Substitutions in a minibinder against a Novosphingobium COG3650 family protein

Target, a COG3650 family protein from Novosphingobium (possibly one domain of it): MPGDAADHRPWNGITAQETVHFMGTEPFWNGTVGPRGLTYATPGDEKGETAPVTRFAGRGGVSFSGVLSDKPTTLVVTPGECSDGMSDARYPFIVTLRIGETTLKGCGWTDREPRSRTGG

Starting binder: LSVEDIIEMIKRVKSEEDVEELISVIALFFKKNGKVDFELLRRLMKALARHVDKNLPDYDFDPNRYMFKILRALRQ

Predicted complex (target, then binder):
């Protein structure tokens, strides 16, 4: 029975107009991605590097592809509870950033889906 | 000023203002010592985060934001 037409629709948890904020703590890095591009920053280069990206929405998340430091770069954002490993904050998205052969894992949030804390 | 002094200051944090002041103290501690011991800095930040989690549950403390802030202060 054809009842699974909805299974073909792209995940819509983050719209093309929204900015995703992301960060990691091992090592420390952060940035944003959205309609104005992807910005990736570290404590050693906190102005960061900004590049234009192409957005792709899959069934389980979104990805953003571009070039940072002349290296192919992909940021993947998927839903899932994420921890910074240092505080009791919880983040709604898991972020994987690949820059060339380097892969960084971290957490993400948006204004509609902010991080939260439970205390204690 | 010693690491032990900073640890005692962490135990006395009771407000967001106290956190901001302590971040400045930590930055000055590492600036005075010249070379940044990142393992020590990470341990102090984790200790502060655990204290805030227990004692300031409504404060949205972000270790990543403060690490960037400290390292910015060390660069002048």
């Amino acid at each position: 029975m054809p009842g699974d037409a909805a299974d073909h629709r792209p995940w819509n948890g983050i719209t093309a107009q929204e900015t995703v904020h992301f960060m990691g703590t091992e090592p420390f890095w952060n940035g944003t991605v959205g309609p104005r591009g992807l910005t990736y920053a570290t404590p050693g280069d906190e102005k960061g590097e900004t590049a234009p990206v192409t957005r792709f929405a899959g069934r389980g998340g979104v990805s953003f592809s571009g070039v940072l430091s002349d290296k192919p770069t992909t940021l993947v954002v998927t839903p899932g509870e994420c921890s910074d490993g240092m505080s009791d904050a919880r983040y709604p998205f898991i972020v994987t950033l690949r820059i060339g052969e380097t892969t960084l894992k971290g957490c993400g949030w948006t204004d509609r889906e902010p991080r939260s804390r439970t205390g204690g | 000023l010693s690491v032990e002094d900073i640890i005692e200051m962490i135990k006395r944090v009771k407000s967001e203002e106290d956190v901001e002041e302590l971040i400045s103290v930590i930055a000055l501690f590492f600036k005075k010592n010249g070379k940044v011991d990142f393992e020590l800095l990470r341990r102090l930040m984790k200790a502060l985060a655990r204290h805030v989690d227990k004692n300031l549950p409504d404060y949205d403390f972000d270790p990543n934001r403060y690490m960037f802030k400290i390292l910015r202060a060390l660069r002048q």

All structures and binding effects described here are computed predictions rather than measurements.

Variant 1. R42Q+P63R. In the starting design, our first reference, binder R42 hydrogen-bonds to the backbone of target T25 and lies against F28, while binder P63 rests on target M86 and S87. The variant is predicted to bind far more weakly. It has no reliable placement on the target. Shortening residue 42 may cost its contacts, or arginine may crowd the site of the compact proline.

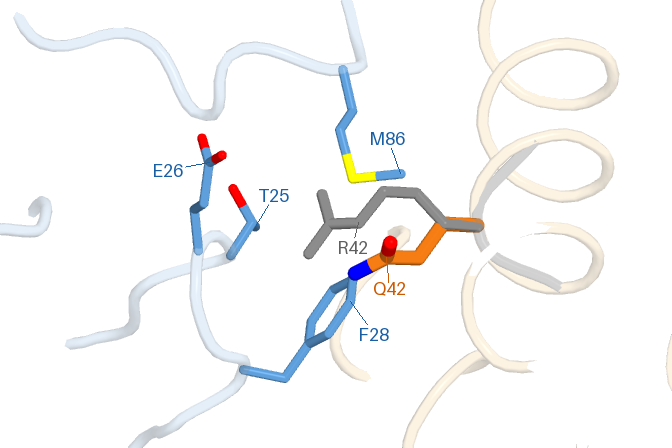
R42Q near target T25, E26, F28 and M86, overlaid on the reference pose, with the old side chain gray, the new one orange and target residues blue. Each close-up shows one of several predicted models, with close polar atoms joined by dashes; a bond that most other predictions lack is treated as absent in the text.

Variant 2. L71E. Binder L71, in helix 4, sits against target P43. Predicted binding is weaker, and the model cannot settle on a pose. In this background, a carboxylate may be a poor replacement for leucine beside a nonpolar proline ring.

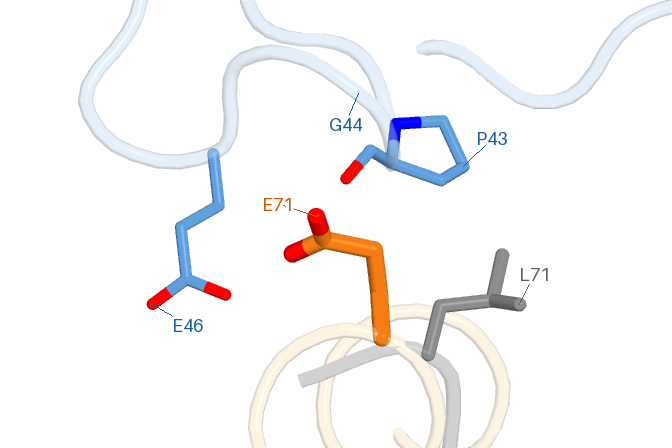
L71E beside target P43, G44 and E46.

Variant 3. K46R+L71W. Binder K46 contacts target M86, and binder L71 contacts target P43. Predicted binding is essentially unchanged, so the starting design remains the reference. R46 hydrogen-bonds to the target's G85 backbone and W71 keeps the P43 contact, but binder R42 leaves target F28. Small gains and losses may cancel.

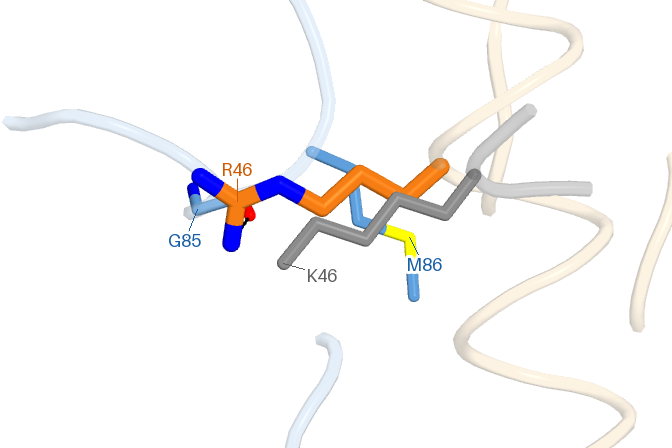
K46R beside target G85 and M86.

Variant 4. F38Y+L71E. Binder F38, in helix 3, has no consistent target contact, and L71 touches target P43. This pair is predicted to bind more tightly and becomes the reference. Y38 now meets target F28, and E71 lies against both F28 and P43. Binder R50 gains a salt bridge to target D88, while binder D53 loses its hydrogen bond and like-charge approach to that residue. Because L71E alone was unfavorable, the gain probably depends on the tyrosine, by itself or together with the glutamate.

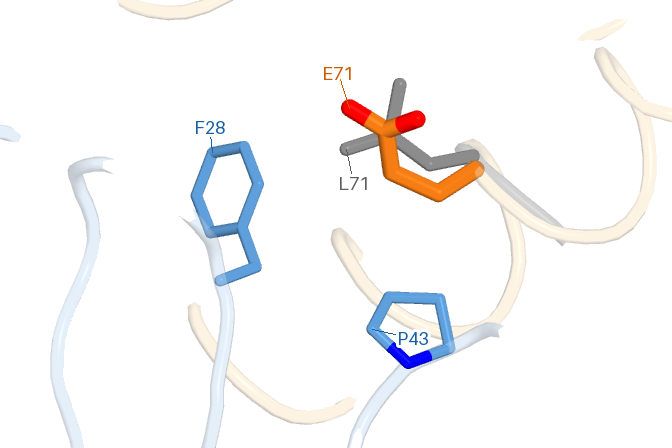
L71E near target F28 and P43, with the previous binder overlaid on the new pose.

Variant 5. F61Q+P63I. Binder loop residue F61 only grazes target R115 and R117, and binder P63 rests on target M86. The model predicts weaker binding. Q61 stays peripheral and I63 touches M86 and S87, but the bridge from binder R50 to target D88 disappears and binder D53 again approaches that like charge. Either substitution could be disturbing the turn into helix 4.

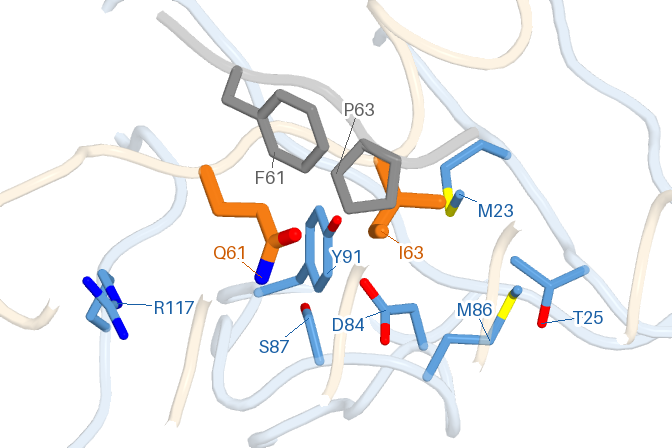
F61Q+P63I near target M23, D84, M86, S87 and R117.

Variant 6. P63K+R72K. Binder P63 contacts target M86, and binder R72 forms a salt bridge with target E46. Binding is predicted to be much weaker, with no dependable pose. Lysine preserves the charge at 72 but may lack arginine's reach and hydrogen-bonding geometry; losing the proline could equally be responsible.

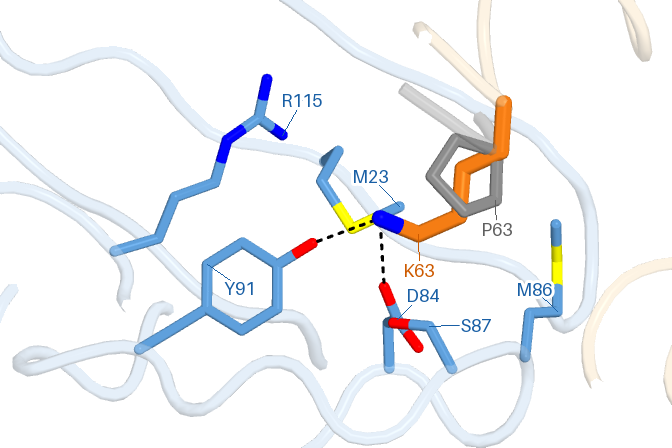
P63K among target M23, D84, M86, S87, Y91 and R115.

Variant 7. R72I. Binder R72 lies along target E46 and pairs with its charge. This single substitution is predicted to bind far more weakly, and the binder's position becomes uncertain. Isoleucine cannot form a salt bridge, which suggests that this charge pair is an important anchor for helix 4.

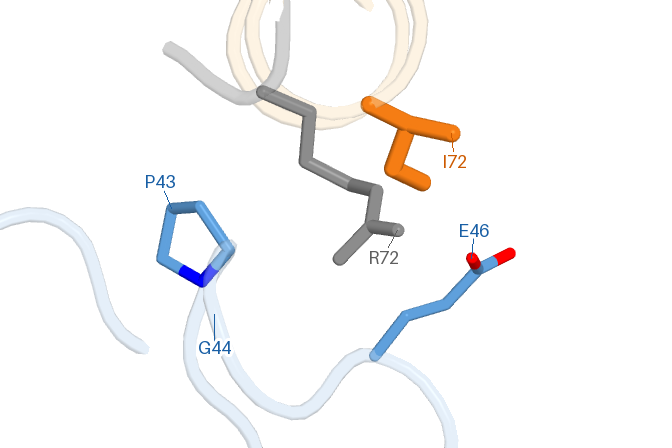
R72I beside target P43, G44 and E46.

Variant 8. K46I+R75E. Binder K46 lies against target M86 and S87, while binder R75 only brushes target P43 and G44. Predicted binding weakens sharply, and no trustworthy complex emerges. Both substitutions remove a positive charge, and the new glutamate may be repelled by the target's acidic E46, though their effects cannot be separated.

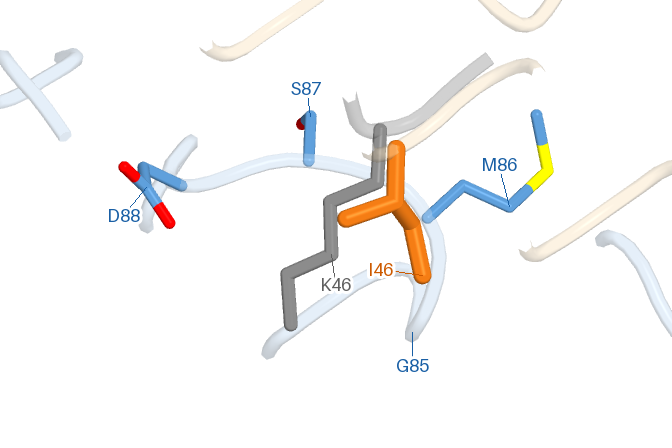
K46I near target G85, M86, S87 and D88.

Variant 9. M67G. Binder M67, in helix 4, contacts target F28 and M86. The variant is predicted to bind much more tightly and becomes the reference. G67 itself hardly reaches F28, but binder L41 now meets both F28 and M86, and binder Y38 gains target E26. Binder R42 gives up its hydrogen bond to target T25. Although glycine usually destabilizes helices, removing the methionine seems to make room for these two target side chains to nestle against helix 3.

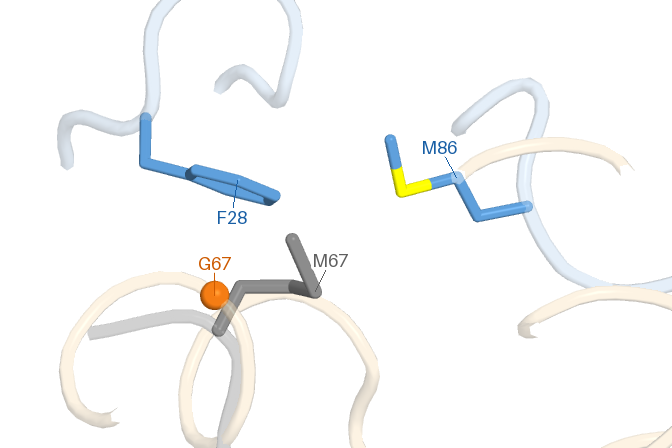
M67G beside target F28 and M86.

Variant 10. R42K. Binder R42 now forms a salt bridge with target E26 and touches M86. The prediction shows no appreciable change in binding, and the reference keeps arginine. K42 reproduces both contacts, so a long, positively charged side chain of either kind appears sufficient.

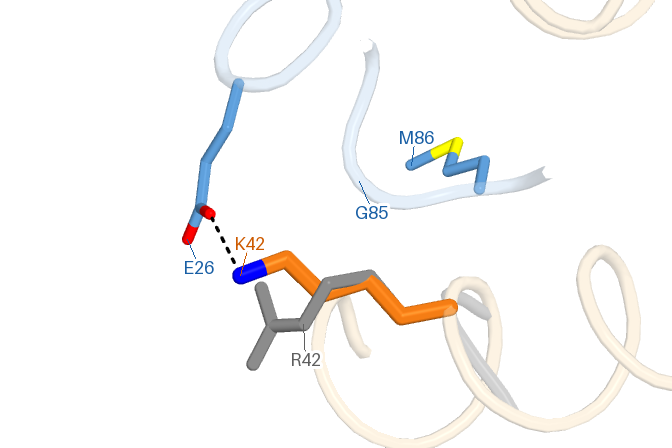
R42K near target E26, G85 and M86.

Variant 11. P63N+E71Y. Binder P63 rests on target M86, and binder E71 on target P43. Together the substitutions are predicted to bind more weakly. N63 hydrogen-bonds to target D84 and the M86 backbone, and Y71 touches F28 and P43. However, binder Y38 trades target F28 for T25, and binder D60 loses its salt bridge to target R115. The new hydrogen bonds apparently do not repay these losses.

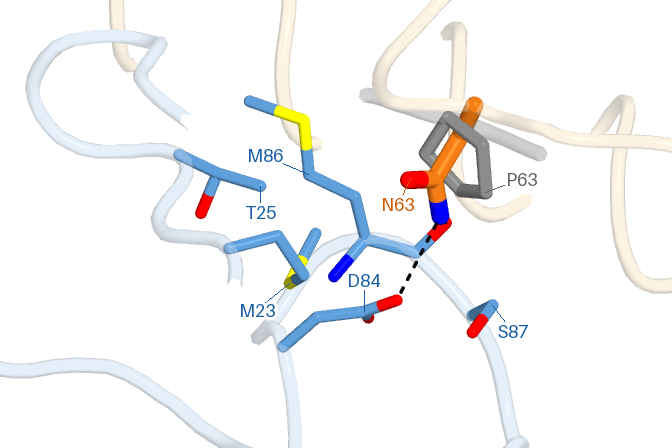
P63N near target M23, T25, D84, M86 and S87.

Variant 12. K46R+D53G. Binder K46 touches target M86 and shares a backbone-to-backbone hydrogen bond with it; binder D53 skims target T118, G119 and G120. Predicted binding is tighter, and this variant becomes the reference. R46 lies against G85 and M86, while G53 remains marginal. Binder F61 and P63 gain contact with target S87, although binder R50 loses its bridge to target D88. A closer fit around S87 may explain the gain, but neither substitution is tested alone.

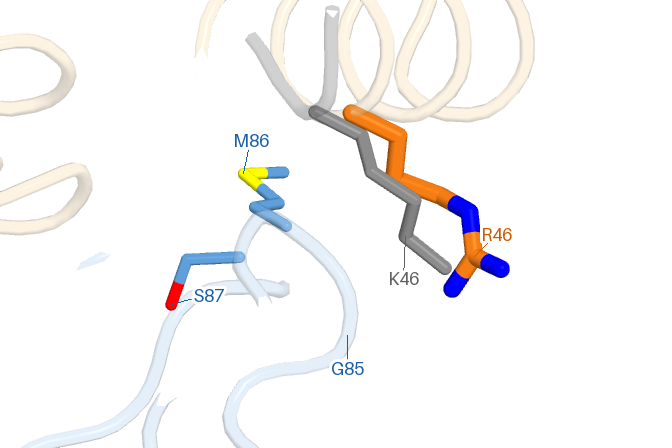
K46R beside target G85, M86 and S87.

Variant 13. Y38A+L41G. Binder Y38 covers target E26, P27 and F28, and binder L41 contacts target F28 and M86. The computed result is far weaker binding. Neither small replacement maintains a target contact, and binder F61 loses target S87. Stripping both side chains probably removes much of the nonpolar surface that helix 3 offers F28, and glycine may also loosen the helix.

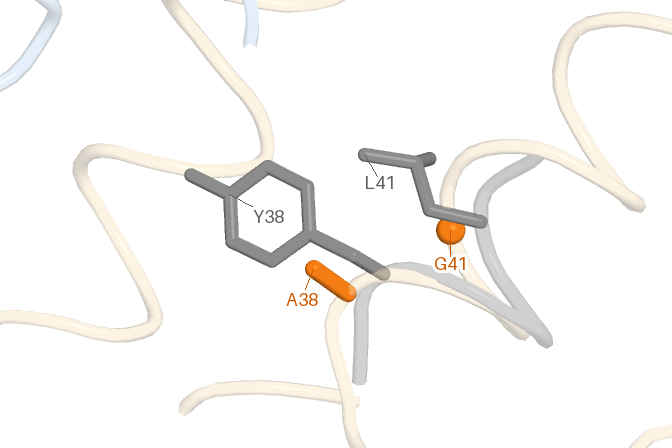
Y38A+L41G, with the previous binder overlaid on the new pose and no target residue near enough to be drawn.

Variant 14. M45Y+N64Y. Binder M45 touches target M86. Binder N64 lies against target M23 and hydrogen-bonds to N30 and the backbones of G24 and W29. This variant is predicted to bind much more weakly, and its pose is unresolved. Tyrosine is unlikely to reproduce the small amide's hydrogen-bond network, though extra bulk at 45 may also contribute.

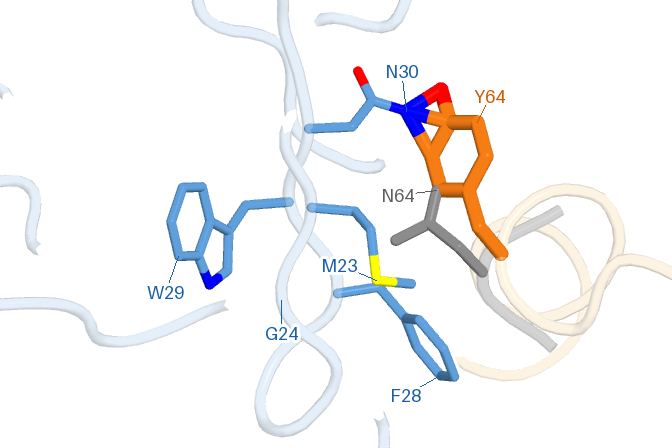
N64Y among target M23, G24, F28, W29 and N30.

Variant 15. G53N+P63K. Binder G53 lightly touches target T118 and G119, and binder P63 sits on target M86 and S87. A large loss of binding is predicted. N53 contacts G119, while K63 keeps the proline's partners, forms a salt bridge with target D84 and hydrogen-bonds to Y91 and T118. Yet K63 also approaches the positive target R115, which loses its bridge to binder D60. Repulsion and the cost of burying lysine may outweigh the additions, and the share due to N53 is unknown.

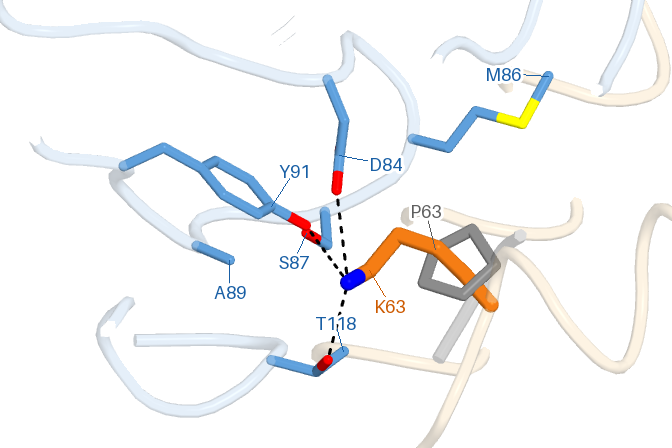
P63K among target D84, M86, S87, Y91 and T118.

Variant 16. F68L+E71D. Binder F68 fills a site formed by target F28, W29, N30, A41, T42, P43 and E46, and binder E71 touches target P43. Modelled binding is far weaker, with no convincing placement. Leucine probably cannot fill the space of the aromatic ring, and the shorter aspartate may bring its charge too near a nonpolar surface.

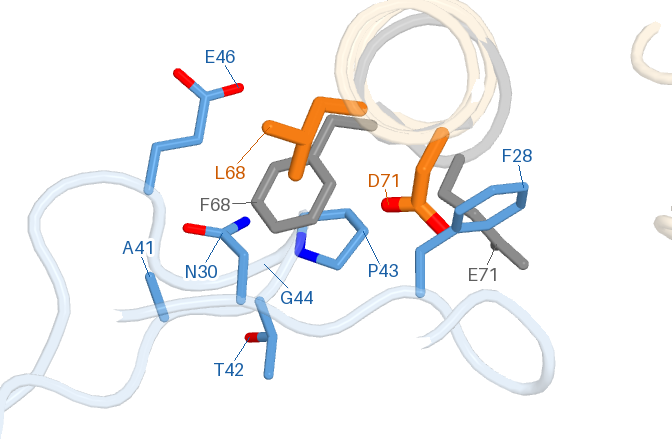
F68L+E71D near target F28, N30, A41, T42, P43 and E46.

Variant 17. M45W+A49F. Binder M45 contacts target M86, and binder A49 contacts target S87. The pair is predicted to bind far more weakly. W45 retains M86 and F49 reaches both S87 and D88, but binder F61 loses S87. The contacts explain little of so large a drop; the two rings may wedge helix 3 away from this target loop.

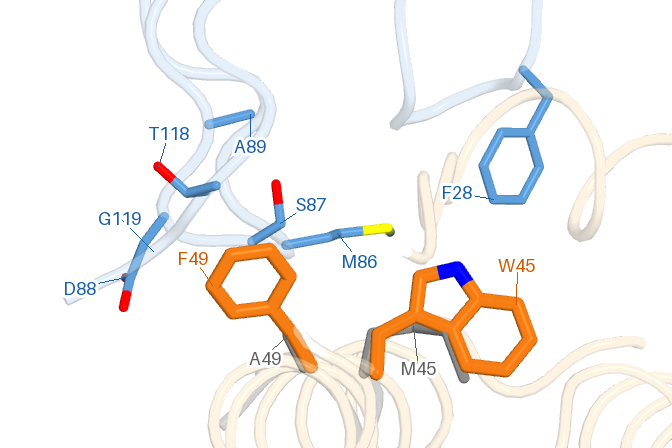
M45W+A49F near target F28, M86, S87 and D88.

The best design is variant 12, which carries F38Y+K46R+D53G+M67G+L71E. It has a confidently modelled interface and is predicted to bind much more tightly than the starting design.

Final binder: LSVEDIIEMIKRVKSEEDVEELISVIALFFKKNGKVDYELLRRLMRALARHVGKNLPDYDFDPNRYGFKIERALRQ

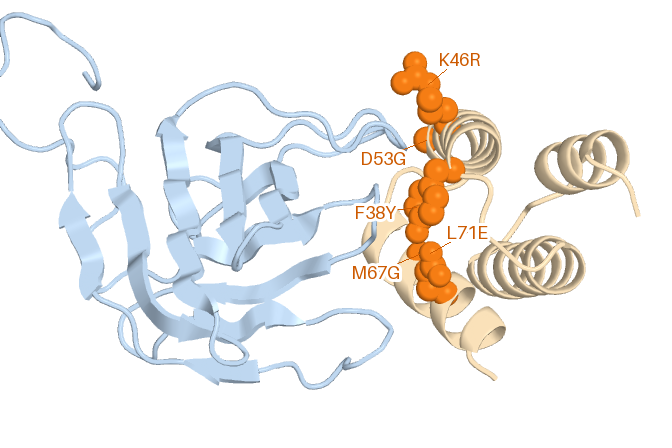
The whole final complex, with the target pale blue, the binder pale orange and side chains that differ from the start as orange spheres.

The predictions favor a binder that fits closely around target F28 and M86, with an aromatic ring at binder 38, nonpolar side chains at 41 and 45, and open space at 67, where glycine gives the clearest single gain. In helix 4 they favor the amide of N64 for hydrogen bonds to target G24, W29 and N30, and the ring of F68 for the site between target F28 and P43. Against target M86 and S87, compact A49 and P63 are preferred. Every replacement of P63 lowers predicted binding, though each comes with a second substitution.

Around this core, the predictions favor complementary charges: binder R72 for target E46, arginine or lysine at 42 for target E26, and binder D60 for target R115. The final design also has arginine at 46 and 75 and glycine at 53, whose individual contributions are unresolved, and glutamate at 71, whose effect appears to depend on its background. The changes to avoid are removing the charge at 72, stripping 38 and 41 together, and, on the evidence of paired substitutions, adding bulk at 45, 49 or 64 or shrinking 68. Extra polar contacts do not ensure tighter predicted binding when they displace existing ones.